Student: What is the starting design, and how does it sit on its target?
The target, a P27 family phage terminase small subunit from Hyphomicrobiales, possibly one domain of it: MPERRLWVSILRENAIEGEAALSLLKSTLESHQRARLCREQVDNEGSTYLDRFEQPKPHPLLAAERDARASFLAGMRALKLDMVGDER
The 94-residue minibinder: SELEDLIRLVEDPDPAGLAAFADGLRARIAAGDDALDEILRELNEQARSGDEESIEEALTVLGVLRSVLPDEQFAAERRRLEALRERYRRRRAQ

Predicted complex (target, then binder):
Amino acid sequence: MPERRLWVSILRENAIEGEAALSLLKSTLESHQRARLCREQVDNEGSTYLDRFEQPKPHPLLAAERDARASFLAGMRALKLDMVGDER
Amino acid sequence: SELEDLIRLVEDPDPAGLAAFADGLRARIAAGDDALDEILRELNEQARSGDEESIEEALTVLGVLRSVLPDEQFAAERRRLEALRERYRRRRAQ
């Protein structure tokens, strides 16, 4: 699972201390997984469908994907992991 | 062993368990216990006696120990394991 590898990589490169920060990291990566799975399902099913009146409607998981991605990015910012650098 | 316990906490992520392990380790270090030194010795032995996967696991565990190691020691330990990994990769490529 790519989220497990990301969890390991982040812990390897960063000093994440305390239950609150570790729980936030776990929640952040769960949001990453949710966004990835939503994207995969949308890719498999198409981004629109026709309702009973033959009107195109967006796939419900598009909004879920957007929300999960926003949550992932917010978690990354809160943990200060959105800054690319040589952190040793 | 304590190394095996730490590996389990990392691989089946347990934020509460990891936090408790780190807090306990810091308290033991403050009390003069050699627990960190023992973990590091065991870690390096695992990396030296194993395959590339063992070295990668050791690097992961070292990363988790980042919060309880002085910056210079962490960097030195990481460089050692990375050099070991590079030597292993070169030997396999030959």
């Amino acid at each position: 699972m790519p989220e497990r590898r990301l969890w390991v990589s982040i812990l390897r490169e960063n000093a994440i201390e305390g239950e609150a920060a570790l729980s936030l990291l776990k929640s952040t990566l769960e949001s990453h997984q949710r966004a990835r799975l939503c994207r995969e399902q949308v890719d498999n099913e198409g981004s629109t469908y026709l309702d009973r009146f033959e009107q195109p409607k967006p796939h419900p998981l598009l909004a879920a994907e957007r929300d999960a991605r926003a949550s992932f990015l917010a978690g990354m910012r809160a943990l200060k992991l959105d800054m690319v650098g040589d952190e040793r | 062993s304590e190394l095996e316990d730490l590996i389990r906490l990392v691989e089946d992520p347990d934020p509460a368990g990891l936090a408790a392990f780190a807090d306990g380790l810091r308290a033991r270090i403050a009390a003069g216990d050699d627990a960190l030194d023992e973990i590091l010795r065991e870690l390096n032995e695992q990396a030296r006696s194993g395959d590339e996967e063992s070295i990668e696991e050791a690097l992961t565990v070292l990363g988790v120990l980042r919060s309880v190691l002085p910056d210079e020691q962490f960097a030195a330990e990481r460089r050692r394991l990375e050099a070991l990994r590079e030597r292993y990769r070169r030997r396999r490529a030959q």

Tutor: Its first two helices and their connecting loop lie against target Arg4, Trp7 and the stretch from Glu17 to Lys26. Its fourth helix covers target Val8, Leu11, Arg12 and Ala15. Every structure and binding effect here is computed, not measured. Each step mutates the incumbent, the best design so far.

Student: Binder Glu11 makes a backbone hydrogen bond to target Arg4, Gly63 grazes target Leu11 and Arg12, and Arg66 rests on target Ala15. How would Glu11→Asp, Gly63→Ala and Arg66→Glu fare together?

Tutor: Likely worse than the incumbent. No reliable pose emerges, and the blame cannot be divided among them.

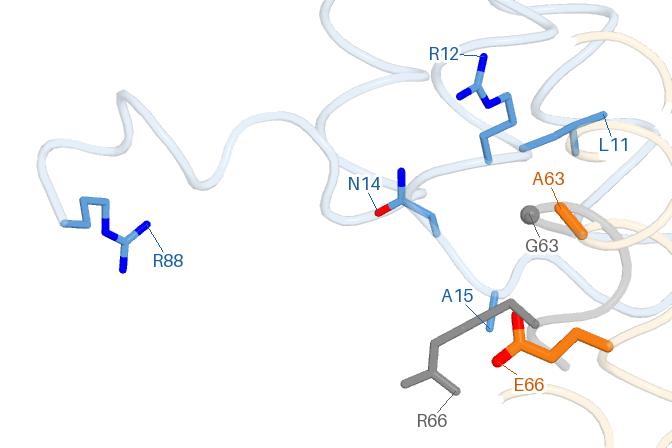
Arg66→Glu and Gly63→Ala near target Leu11, Arg12, Asn14 and Ala15, with old side chains gray, new ones orange and target residues blue. Only one of the repeated predictions is pictured each time, with dashes for its possible hydrogen bonds; the text goes by what most predictions agree on, which may be fewer bonds.

Student: Binder Leu18 leans on target Trp7. Would Leu18→Lys compromise the hold?

Tutor: Yes, the predicted hold weakens and the pose becomes uncertain. A charge probably suits this greasy spot poorly.

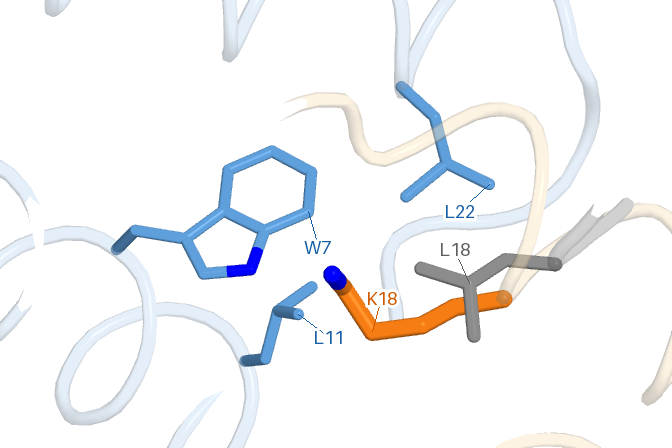
Leu18→Lys overlaid on the earlier pose, beside target Trp7, Leu11 and Leu22.

Student: Binder Asp12 brushes target Arg4, Ser67 meets target Glu17, and Phe74 has no steady partner on the target. Do Asp12→Ala, Ser67→Glu and Phe74→Val make a stronger partner?

Tutor: No, a far weaker one is predicted, with no dependable pose. Glu67 might repel target Glu17, or losing the aromatic ring might loosen the binder's fold.

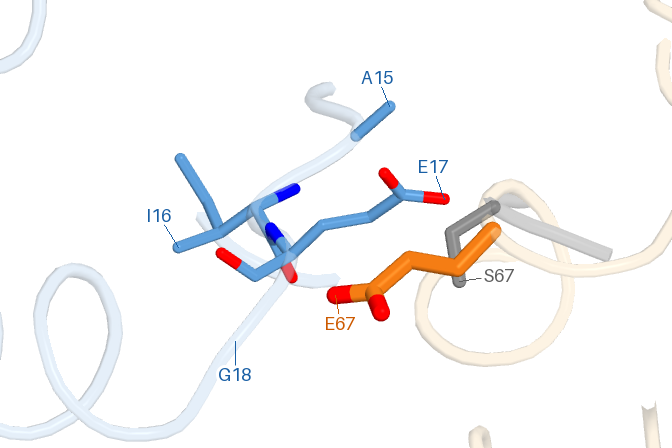
Ser67→Glu overlaid on the earlier pose, near target Ala15 through Gly18.

Student: Binder Pro13, next to Asp12, sits against target Trp7. Do Asp12→Gln and Pro13→Met improve or worsen binding?

Tutor: They greatly improve predicted binding, giving a new incumbent. Met13 lies against target Arg4 and Trp7 and makes a backbone hydrogen bond to target Lys26, while Gln12 has no steady contact. The long, flexible methionine plausibly fills space proline cannot reach, though neither mutation is tested alone.

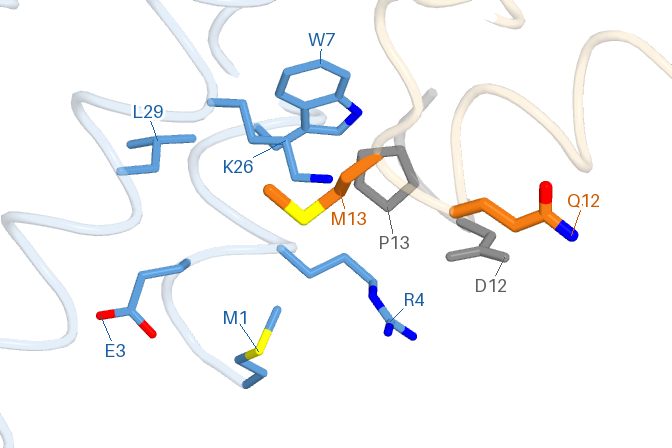
Pro13→Met and Asp12→Gln near target Arg4, Trp7, Lys26 and Leu29.

Student: Binder Thr60 now touches target Val8, Leu11 and Arg12, while Arg66 contacts target Ala15 and forms a salt bridge with target Glu17. What do Thr60→Pro and Arg66→Met do to affinity?

Tutor: Predicted affinity falls sharply. Pro60 keeps only target Val8, and Met66 loses steady contact. Proline may distort the helix, and methionine cannot form the salt bridge.

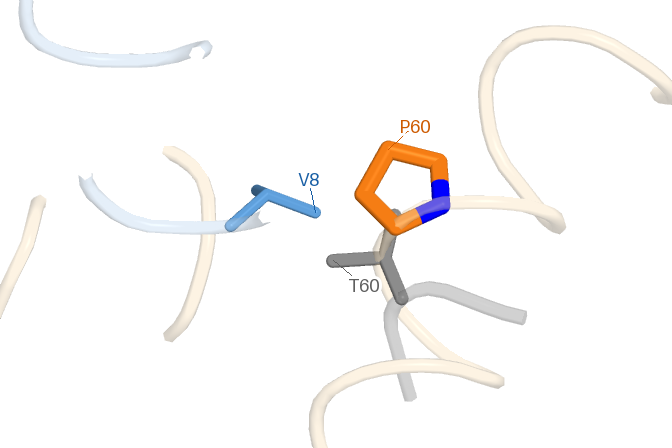
Thr60→Pro beside target Val8, with the old binder overlaid on the new pose.

Student: Binder Arg78 forms a salt bridge with target Glu13 and a hydrogen bond to target Arg12's backbone. How would Arg78→Gln fare?

Tutor: Likely on par, so the incumbent stays. Gln78 keeps neither interaction, suggesting they add little, perhaps because water competes for these polar groups.

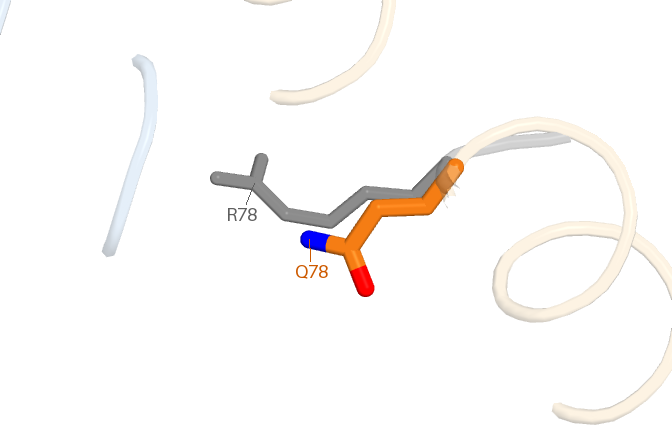
Arg78→Gln, with the old binder overlaid on the new pose and no target residue close enough to draw.

Student: Binder Ala19 abuts target Glu19. Would Ala19→Ser loosen the hold?

Tutor: Unlikely; the predicted hold stays about the same, and alanine remains. Serine keeps the contact, probably because it is nearly as small.

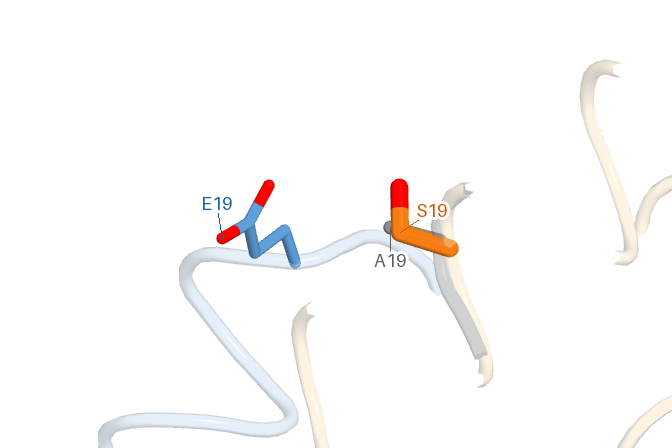
Ala19→Ser beside target Glu19.

Student: Binder Gly63 only skims target Leu11 and Ile16. Does Gly63→Asn make a stronger partner?

Tutor: Yes, a stronger one is predicted, and it becomes the incumbent. Asn63 hydrogen-bonds to the backbone of target Leu11 and Arg12. Its amide probably satisfies backbone groups left exposed near the end of that target helix.

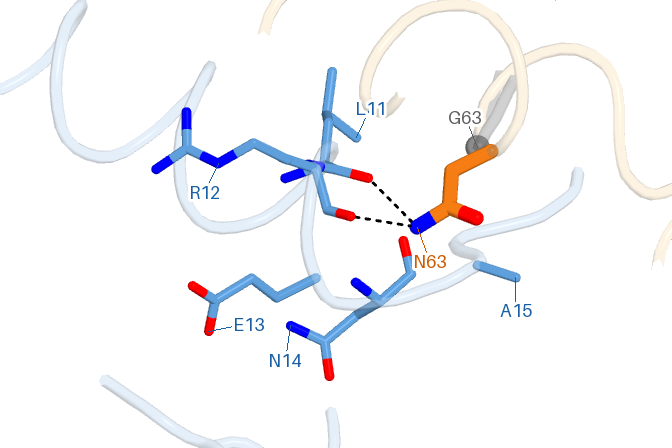
Gly63→Asn beside target Leu11 through Ala15.

Student: Binder Pro15 nestles against target Leu22, Ser23 and Lys26, Ala19 against target Glu19, and Arg66 against target Ala15 and Glu17. Do Pro15→Met, Ala19→Ile and Arg66→Asn help or hurt?

Tutor: They greatly worsen predicted binding. Met15 retains only target Leu22, Ile19 still meets target Glu19, and Asn66 has no steady contact. Losing proline's compact fit or arginine's reach could each contribute.

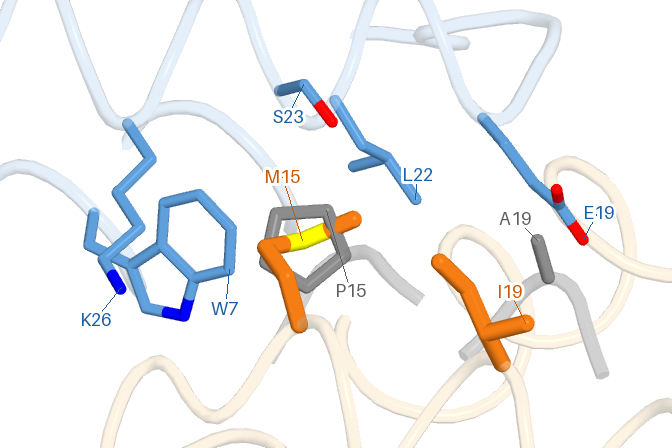
Pro15→Met and Ala19→Ile near target Trp7, Glu19, Leu22, Ser23 and Lys26.

Student: Binder Glu56 lies along target Arg12 and forms a salt bridge with it. How does affinity respond to Glu56→Met?

Tutor: Predicted affinity holds steady, so the incumbent stands. Met56 still lies against the arginine, suggesting that nonpolar contact can substitute for the charge pair.

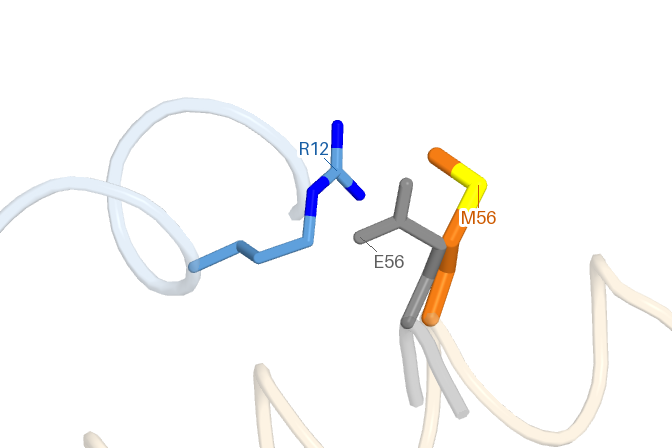
Glu56→Met beside target Arg12.

Student: Binder Glu11 now just grazes target Arg4. How would Glu11→Ala fare together with Glu56→Met, which replaces that salt bridge?

Tutor: Likely far worse than the incumbent, with no trustworthy pose. Since Glu56→Met alone looks neutral, suspicion falls on Ala11.

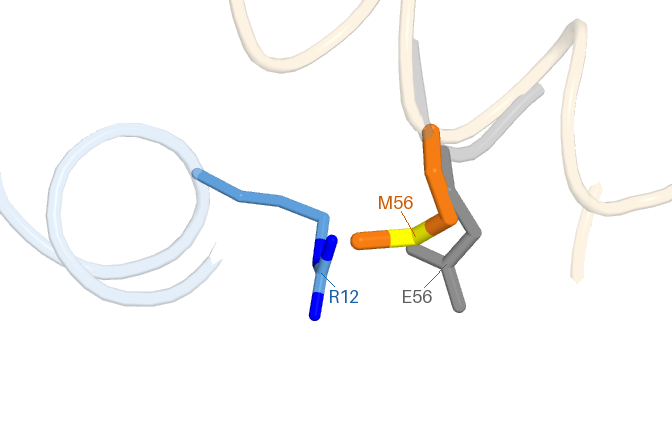
Glu56→Met overlaid on the earlier pose, beside target Arg12.

Student: Would Glu11→Ala alone, at that light contact with target Arg4, compromise the hold?

Tutor: Yes, severely in the prediction, and the pose is again uncertain. So faint a contact does not explain so large a loss.

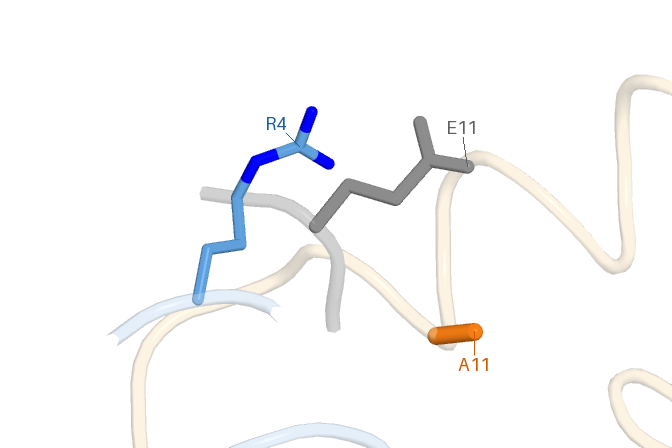
Glu11→Ala overlaid on the earlier pose, beside target Arg4.

Student: Binder Met13 now contacts target Arg4, Trp7, Lys26 and Leu29. Does Met13→Asp make a stronger partner?

Tutor: No, a far weaker one is expected, without a convincing pose. Despite the positive charges nearby, this site apparently wants nonpolar bulk, which a short carboxylate cannot supply.

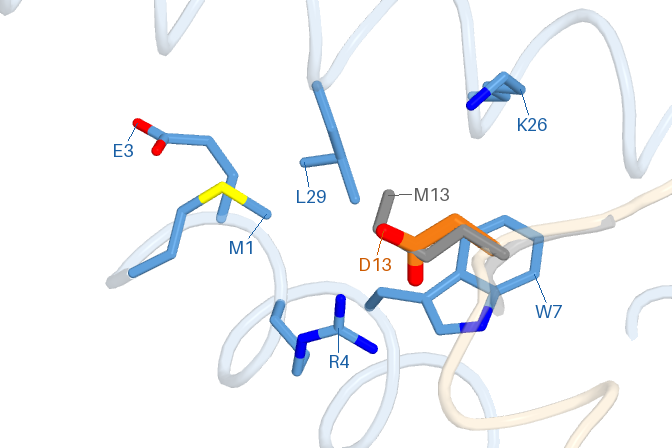
Met13→Asp near target Arg4, Trp7, Lys26 and Leu29.

Student: Binder Ala22 has no steady target contact, Glu11 skims target Arg4, and Glu56 pairs with target Arg12. Do Glu11→Ala, Ala22→Ile and Glu56→Met improve or worsen binding?

Tutor: They improve predicted binding, and all three enter the incumbent. Ala11 makes a backbone hydrogen bond to target Arg4, Met56 lies on target Arg12, and binder Thr60 gains a hydrogen bond to that arginine. Ile22 is the only difference from the Ala11 and Met56 pair that fares so poorly, yet it has no steady target contact. It may brace the binder's own fold, but the contacts leave the reversal unexplained.

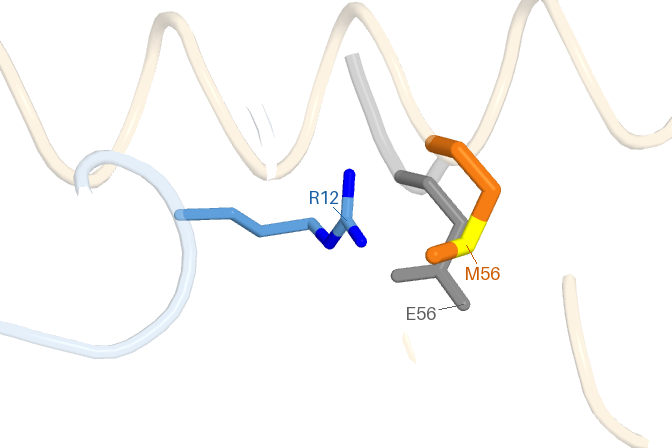
Glu56→Met beside target Arg12.

Student: Binder Val10 makes a backbone hydrogen bond to target Trp7, Ala19 touches target Glu19, and Ser67 touches target Glu17. What change in affinity follows Val10→Thr, Ala19→Glu and Ser67→Asp?

Tutor: Predicted affinity falls steeply, and no pose is reliable. Both new acids would face target glutamates, so repulsion is plausible, though Thr10 may also contribute.

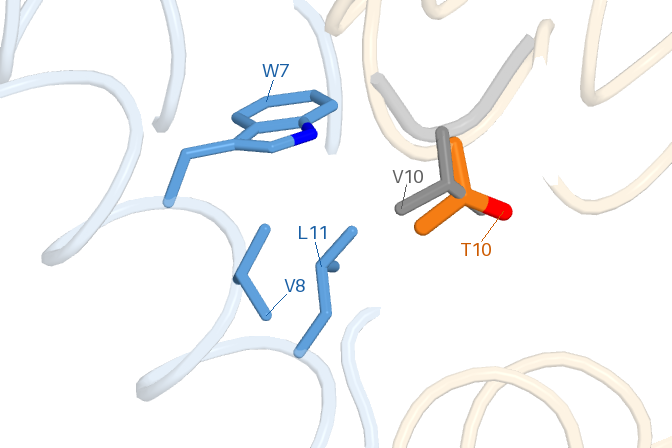
Val10→Thr overlaid on the earlier pose, near target Trp7, Val8 and Leu11.

Student: Binder Met56 and Thr60 contact target Arg12, and Asn63 bonds to the target backbone at Leu11, Arg12 and Asn14. How would Met56→Ile, Thr60→Leu and Asn63→Glu fare?

Tutor: Likely far worse, with the pose unresolved. Leucine lacks threonine's hydroxyl and glutamate cannot donate hydrogen bonds as asparagine does, but no single mutation can be blamed.

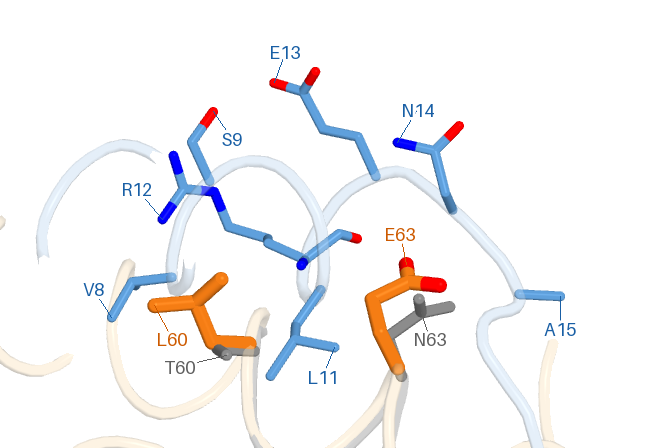
Asn63→Glu and Thr60→Leu overlaid on the earlier pose, near target Val8, Leu11, Arg12 and Asn14.

Student: Which design is best overall, and what does this target want?

Tutor: The incumbent carrying Glu11→Ala, Asp12→Gln, Pro13→Met, Ala22→Ile, Glu56→Met and Gly63→Asn is predicted to bind far better than the start, with a confidently modelled interface.
Its sequence: SELEDLIRLVAQMDPAGLAAFIDGLRARIAAGDDALDEILRELNEQARSGDEESIMEALTVLNVLRSVLPDEQFAAERRRLEALRERYRRRRAQ

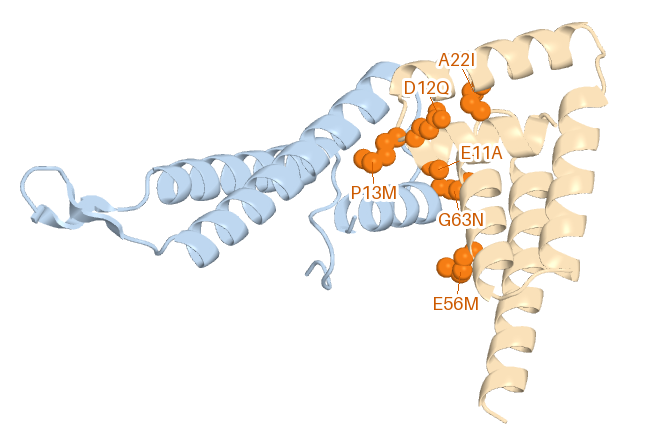
The final complex, with the target pale blue, the binder pale orange and side chains that differ from the start as orange spheres.

Tutor: The predictions favor nonpolar binder side chains around target Trp7, namely Met13 and Leu18, with backbone hydrogen bonds from binder positions 10 and 11. Around target Arg12 they favor Asn63's amide for the exposed backbone, with Leu59, Thr60 and either methionine or glutamate at 56 alongside. Binder position 19 accepts alanine or serine, and Arg78 appears dispensable.

They disfavor Asp13, Lys18, and Ala11 without Ile22. Less certainly, because the evidence comes from combined mutations, they favor keeping Pro15, Thr60 and Arg66 and avoiding acids opposite target Glu17 and Glu19.